Shaping a nanobody against an LmsL-like C-type lectin

The target was the LmsL-like C-type lectin of Ptychodera flava, or possibly one domain of it.

Target sequence: MLYRVLSLLFIVWEVSAVYYEAEDKYSSSVCPQYWYPYKDSCYRFFDYEVNWSLAESECRLYGFNSHLVSIHSVDENDFVFAFQGGFNNMWIGLNDAAETGTYRWSDGSPFDFYTWQPDQPDHSCGLRCSSDCVEMAAWSSYSDRWNDEDCDQNRRFICKQPQTLA

Starting nanobody: QVQLQESGGGSVQAGGSLRLSCVASGSILRILTMDWYRQAPGKQRELVAGINIFGSTKYGDFVKGRFTISRDNAKNTVYLQMDSLKPEDTAVYYCAAGLLLSADDFRKYWGHGTQVTVSS

Predicted structure:
């Protein structure tokens, strides 16, 4: 009886320690559940398709500083691309809604980095839509690079927000 | 320091099976994505299967349910179970991974490849 109780407590301790270590290393307190930390920010992939405006609105539901992802380096671009494993075209926060041909991040951060596909942006939306929005390409010859697209198209998306100070 | 090591390649008759493994070793905080690519002579490298941090999987159209990707986070290992192999599956198979080495350090790594040969 006593040996079995001690053995069960030891087994539970070992299992709890393993799960806690794995979760604690990744799920530690600077980001909400399902959000992944990278440098000073938290990121989350959403596995459903909506137009650009609704995607931005969905991101903002997670906090006043939560927006469609802005990208400021090749390393950040590679990190963001890794979440979807290369299978999904995804909305990012870049658009020209305020002024046609002038791209801005929806979170207001500086437009200080870009990685366009060849011959992009090509304004494929044309005269038939009010603005171009930007997607990160899935897997193609130019995966992880950007192209402009009709903002009314439905895409999966990634949100970004600042980390919570611990 | 960080390395990806593929194993499990080799020769098999058409209709046979192989299981590829890719082990990530070194100082790694988290594996965000792990993928298998293949390249046949004279062809472009193509995605075979991928698995993300949530355990969601995707497969190239040519797979048609014959291959299964899985991961074992405790062992930093990803597996590709390949069943019902065809001669057109003959290629070098590469493991690729997006690794978070620390909270500030994300890098992409490639293995050296393992040959798979399927004879008719």
């Amino acid at each position: 009886m006593l040996y079995r109780v001690l053995s069960l407590l030891f087994i539970v301790w070992e299992v709890s320690a393993v799960y806690y270590e794995a979760e604690d290393k990744y799920s530690s307190s600077v980001c909400p559940q399902y959000w992944y930390p990278y440098k000073d920010s938290c990121y989350r992939f959403f596995d459903y398709e909506v137009n650009w405006s609704l995607a931005e609105s969905e991101c903002r539901l997670y906090g006043f500083n939560s927006h469609l992802v802005s990208i400021h380096s090749v390393d950040e671009n590679d990190f963001v691309f890794a979440f979807q494993g290369g299978f999904n075209n995804m909305w990012i926060g870049l658009n020209d809604a305020a002024e046609t041909g002038t791209y801005r991040w929806s979170d207001g951060s500086p437009f200080d980095f870009y990685t366009w596909q060849p011959d992009q942006p090509d304004h494929s939306c044309g005269l038939r839509c009010s603005s171009d929005c930007v997607e990160m390409a899935a897997w193609s010859s130019y995966s992880d690079r950007w192209n402009d697209e009709d903002c009314d198209q439905n895409r999966r998306f990634i949100c970004k927000q600042p980390q919570t100070l611990a | 320091q960080v390395q990806l090591q593929e194993s499990g390649g080799g020769s098999v008759q058409a209709g046979g099976s192989l299981r590829l493994s890719c082990v990530a070793s070194g100082s790694i905080l988290r594996i965000l994505t792990m993928d298998w690519y293949r390249q046949a002579p004279g062809k472009q490298r193509e995605l075979v299967a991928g698995i993300n941090i949530f355990g969601s999987t995707k497969y190239g159209d040519f797979v048609k349910g014959r291959f299964t990707i899985s991961r074992d986070n405790a062992k930093n290992t990803v597996y590709l179970q390949m069943d019902s192999l065809k001669p057109e599956d003959t290629a070098v198979y590469y493991c690729a991974a997006g690794l978070l080495l620390s909270a500030d350090d994300f890098r992409k790594y490639w293995g050296h490849g393992t040959q798979v040969t399927v004879s008719s």

The site on the target comprised strand residues Y36, P37, Y38 and F45, helical residues D75, D78, F79, A82, F83 and Q84, and loop residues K39, D40, G85, F87 and W139. Numbering ran sequentially along each chain, without an antibody scheme. All structures and binding effects were model predictions, and experiments might show something different.

Each candidate was made by mutating the baseline, the best nanobody so far. The first baseline, the starting sequence, could not be placed reliably on the target.

1. The D104->R variant was predicted to associate with the target more readily than the baseline. A credible pose emerged, in which R104 of CDR3 lay against target K39 and formed a salt bridge with target D40. Aspartate would probably have been repelled by D40, whereas arginine offered the opposite charge and a long stem for packing. The mutation was kept.

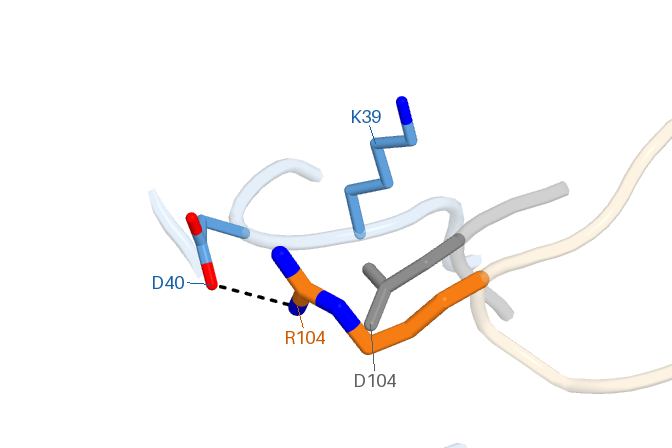
D104->R beside target K39 and D40, with the old side chain gray, the new one orange and target residues blue. These views use one predicted model apiece and draw its polar contacts as dashes; the discussion ignores those that don't recur across predictions.

2. R30->L/I53->L/A103->P yielded a binder expected to grip the target more firmly than the baseline. The pose shifted, and L30 in CDR1 and L53 in CDR2 kept their predecessors' contact with target Y36 while reaching target Y26 and F83, respectively. In CDR3, P103 preserved alanine's backbone hydrogen bond to target K39, perhaps stiffening the loop. Binder N52 gained a hydrogen bond to the backbone of target Q84, and binder F54 and S56 met target F83 and F87, respectively. Leucine plausibly suited this aromatic surface, but no mutation could be credited alone. All were carried forward.

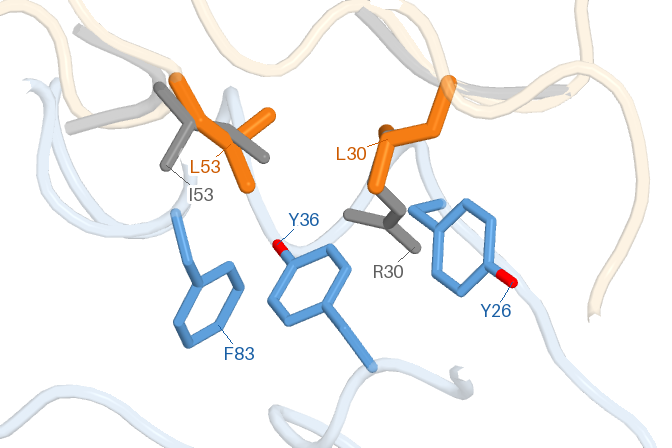
R30->L/I53->L with target Y26, Y36 and F83, the old binder laid onto the new pose.

3. Relative to the baseline, L30->A weakened the predicted association. Alanine still touched target Y36 but no longer reached Y26. The pose also moved, and binder K58 lost its hydrogen bond to the backbone of target G85. A methyl group was apparently too short to brace CDR1 here, so L30 stayed.

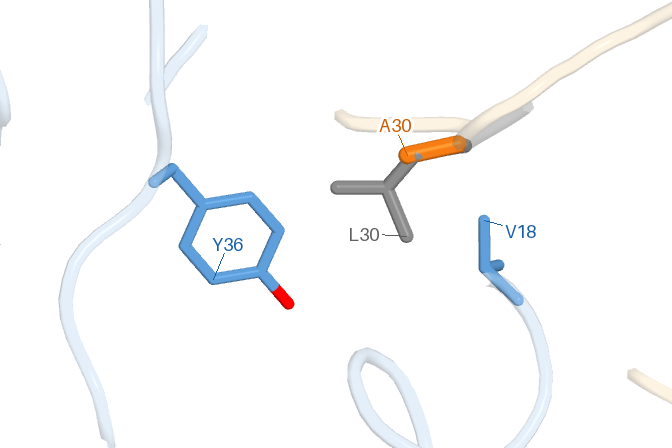
L30->A with target V18 and Y36, the old binder laid onto the new pose.

4. The S56->G/G98->A candidate was computed to associate more readily than the baseline. Removing the side chain at CDR2 position 56 reduced packing on target F87 to a graze, while A98 in CDR3 brushed target A82, where glycine had made no lasting contact. Binder L100 gained target F79, and binder L30 let go of target Y26. Such light contacts at the mutated positions suggested an indirect benefit, perhaps through loop shape. Both mutations were kept.

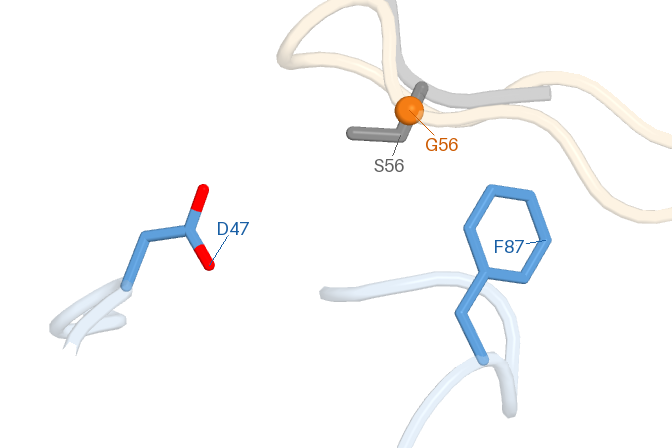
S56->G with target D47 and F87.

5. L53->I/F54->L gave a binder predicted to hold the target less firmly than the baseline. Isoleucine retained leucine's contacts with target Y36 and F83. Next door in CDR2, L54 kept target F45 but exchanged E23 and F83 for D47. Loss of the aromatic ring seemed the likelier cause, although this pair could not establish that. Neither mutation was retained.

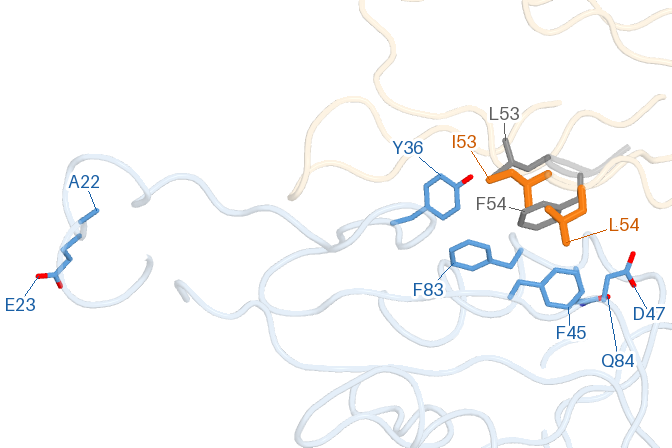
L53->I/F54->L with target A22, E23, Y36, F45, D47, F83 and Q84.

6. Compared with the baseline, F106->L strengthened the modelled association. This CDR3 phenylalanine had rested against target Y38, D78, F79 and A82, whereas leucine kept only D78 and F79. Binder L32 also lost target F83. The contacts did not explain the gain, though the smaller side chain may have fitted against the helix with less strain. L106 entered the baseline.

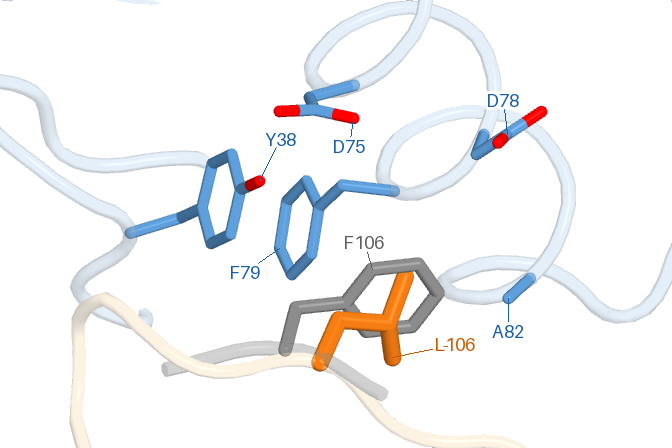
F106->L with target Y38, D75, D78, F79 and A82.

7. The L53->F/K108->R variant was predicted to associate far less readily than the baseline. F53 kept target Y36 but lost F83. In CDR3, lysine had only grazed target D78, and arginine added equally faint contacts with F81 and A82. Binder L30 and F54 came away from target Y36, and binder L100 from target F79. A ring at position 53 may have crowded its neighbours, but the arginine could not be cleared of blame. Both were dropped.

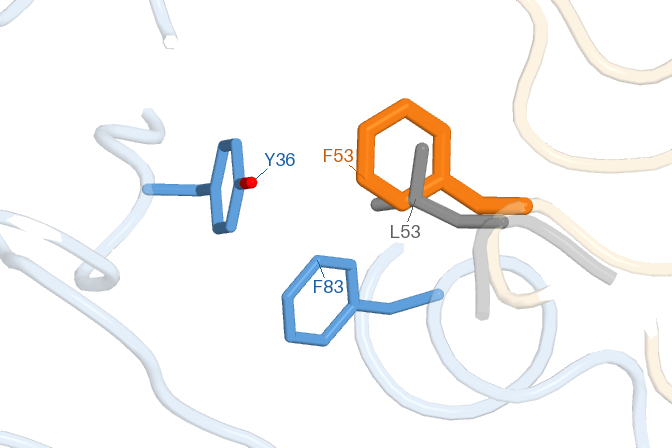
L53->F with target Y36 and F83.

8. L29->Y/T33->V yielded a binder with a firmer predicted grip than the baseline. In CDR1, L29 had made no persistent contact, but tyrosine settled against target P37, as did binder P103. Position 33 moved from target A82 to G85. Aromatic rings often pack well on proline, and valine replaces threonine's hydroxyl with a methyl, so either mutation could have improved the nonpolar fit. Both were adopted.

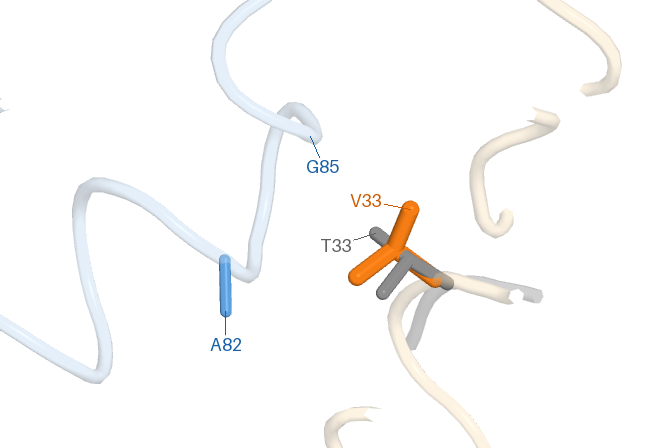
T33->V with target A82 and G85.

9. Relative to the baseline, L30->M left the computed association about the same. Methionine lay against target Y36 as leucine had, although binder P103 lost its packing on target P37. Taken with the alanine result, this suggested that position 30 needed nonpolar bulk more than an exact shape. L30 remained.

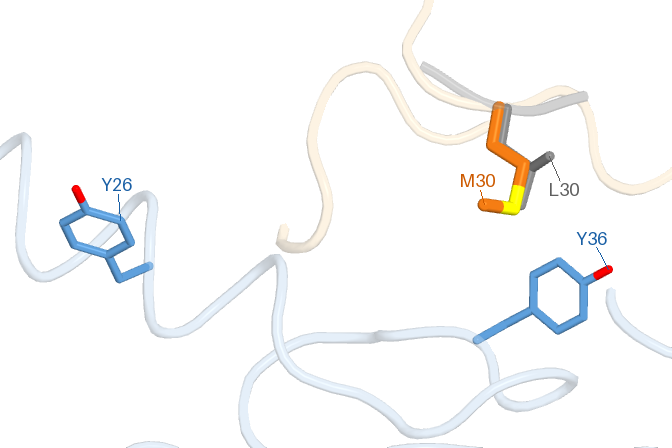
L30->M with target Y26 and Y36.

10. The L32->F candidate was expected to associate much less readily than the baseline. The new CDR1 ring kept leucine's contacts with target F79 and A82 and added F83. However, binder N52, L53 and K58 lost their packing on target Q84, F83 and W139, respectively. The larger residue seemed to gain its contact at the expense of CDR2, and it was rejected.

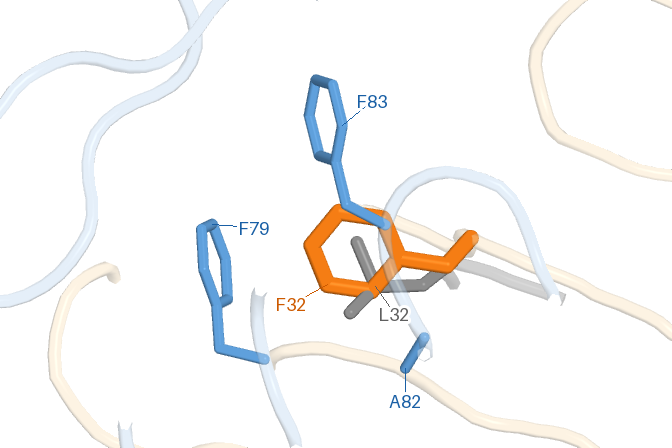
L32->F with target F79, A82 and F83.

11. L32->Y/P103->F produced a binder predicted to grip far less firmly than the baseline. L32 had sat against target F79 and A82, while P103 had touched target P37 and hydrogen-bonded to the backbone of K39. The variant had no reliable pose, so its contacts could not be read. Crowding by either ring was plausible but unproven, and the baseline stood.

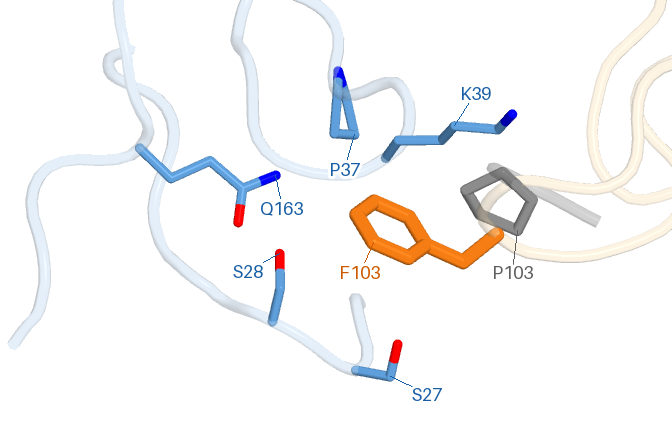
P103->F with target S27, S28, P37, K39 and Q163.

12. Against the baseline, F54->I greatly weakened the predicted association. Phenylalanine had nestled among target Y36, F45 and F83. Isoleucine kept only F45 of these and met the charged target D47, just as leucine had earlier. This isolated mutation supported the inference that a branched aliphatic chain could not replace a broad ring in that aromatic cluster. F54 stayed.

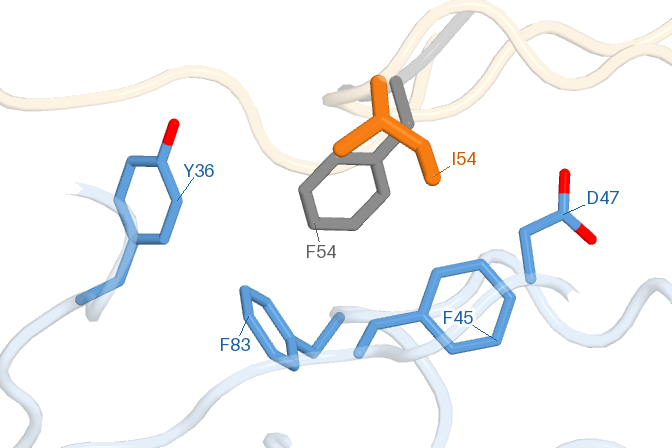
F54->I with target Y36, F45, D47 and F83.

13. The T57->V variant was modelled as associating about as readily as the baseline. At this CDR2 position, threonine and the similarly shaped valine both merely brushed target F87, so the hydroxyl probably mattered little. T57 was retained.

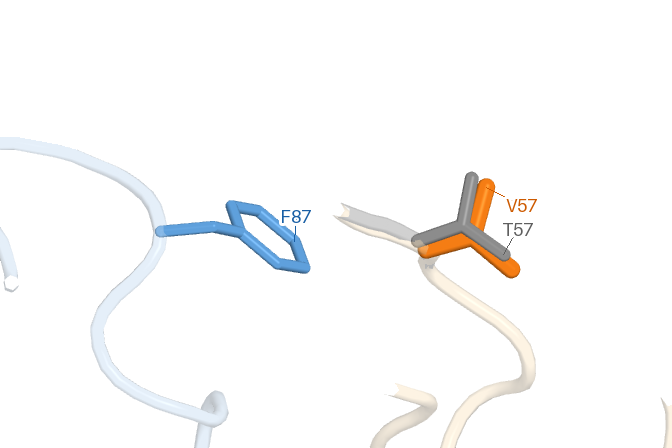
T57->V with target F87.

14. L32->F/I51->V/F54->V yielded a binder with a far looser predicted grip than the baseline. Previously, L32 had contacted target F79 and A82, I51 in CDR2 had grazed target F87, and F54 had occupied the target's aromatic cluster. No trustworthy pose remained for comparison. The result agreed with the earlier setbacks at positions 32 and 54, but left the effect of V51 unknown. None of the mutations was kept.

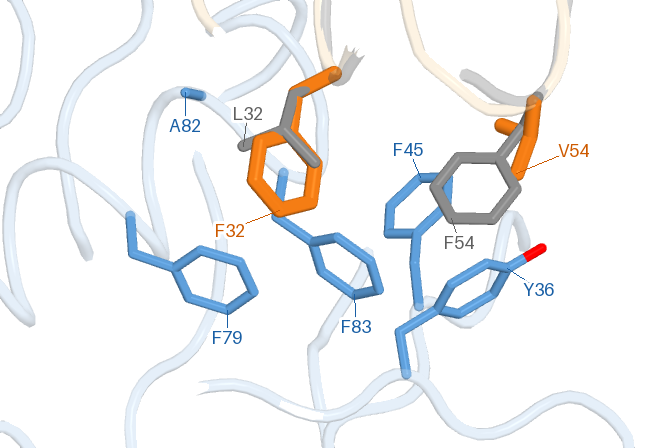
L32->F/F54->V with target Y36, F45, F79, A82 and F83, the variant laid onto the earlier design's pose.

15. Relative to the baseline, N52->Y/G56->N/T57->L sharply weakened the computed association. N52 had hydrogen-bonded to the backbone of target Q84 and packed against Q84 and F87, whereas tyrosine moved both bond and packing to target G85. N56 traded glycine's light touch on target F87 for a hydrogen bond to target D47, and L57 still only skimmed F87. Binder V33 lost target G85, possibly displaced by the tyrosine. The new hydrogen bonds apparently did not repay the disturbance, and the whole set was discarded.

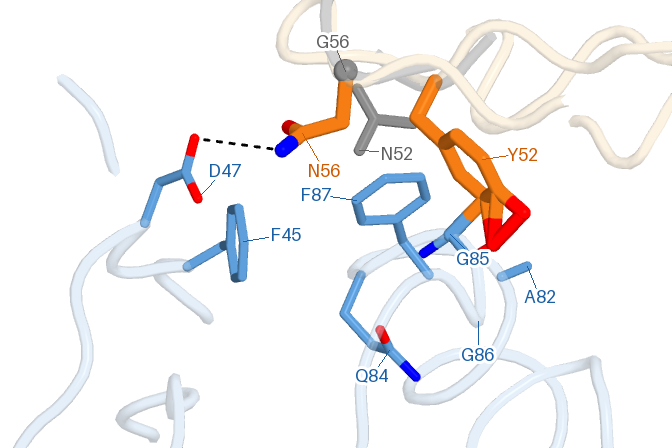
N52->Y/G56->N with target F45, D47, A82, Q84, G85, G86 and F87.

The best design overall was candidate 8, carrying L29->Y/R30->L/T33->V/I53->L/S56->G/G98->A/A103->P/D104->R/F106->L. It was predicted to bind far better than the starting nanobody, with a confidently modelled interface.

Final sequence: QVQLQESGGGSVQAGGSLRLSCVASGSIYLILVMDWYRQAPGKQRELVAGINLFGGTKYGDFVKGRFTISRDNAKNTVYLQMDSLKPEDTAVYYCAAALLLSPRDLRKYWGHGTQVTVSS

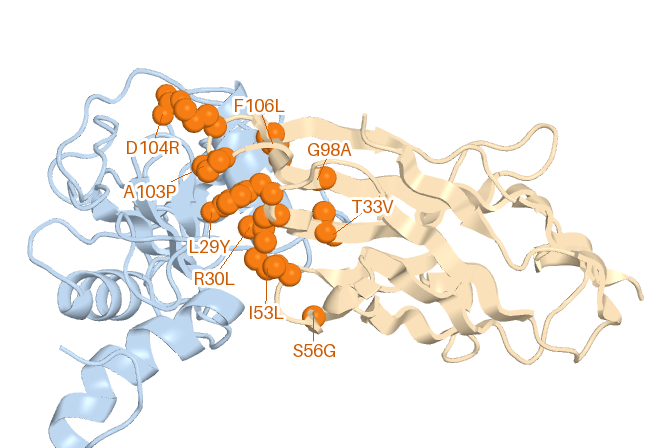
The final complex, with the target pale blue, the binder pale orange and side chains that differ from the start as orange spheres.

The predictions favored a closely fitted hydrophobic interface. Binder F54 and L53 engaged target Y36 and F83, with the ring of F54 also reaching F45, and leucine or methionine at binder position 30 covered Y36. Binder leucines 32, 100 and 106 gathered around target F79. Binder Y29 and P103 met target P37 and binder V33 met target G85, although these were introduced only alongside other mutations. Framework L47 of the binder rested on target W139.

Among polar contacts, the predictions favored arginine at binder position 104, facing target D40. The best model also paired binder K108 with target D78, and hydrogen-bonded binder N52, K58 and P103 to the target backbone at Q84, G85 and K39, respectively.

The choices to avoid, by these predictions, were aspartate at binder position 104, alanine at 30, an aromatic ring at 32 and a branched aliphatic residue at 54. Rings at 52, 53 and 103 were suspect but never tested alone. Along the target helix, at binder positions 32 and 106, leucine was favored over phenylalanine even though the ring touched more of the target.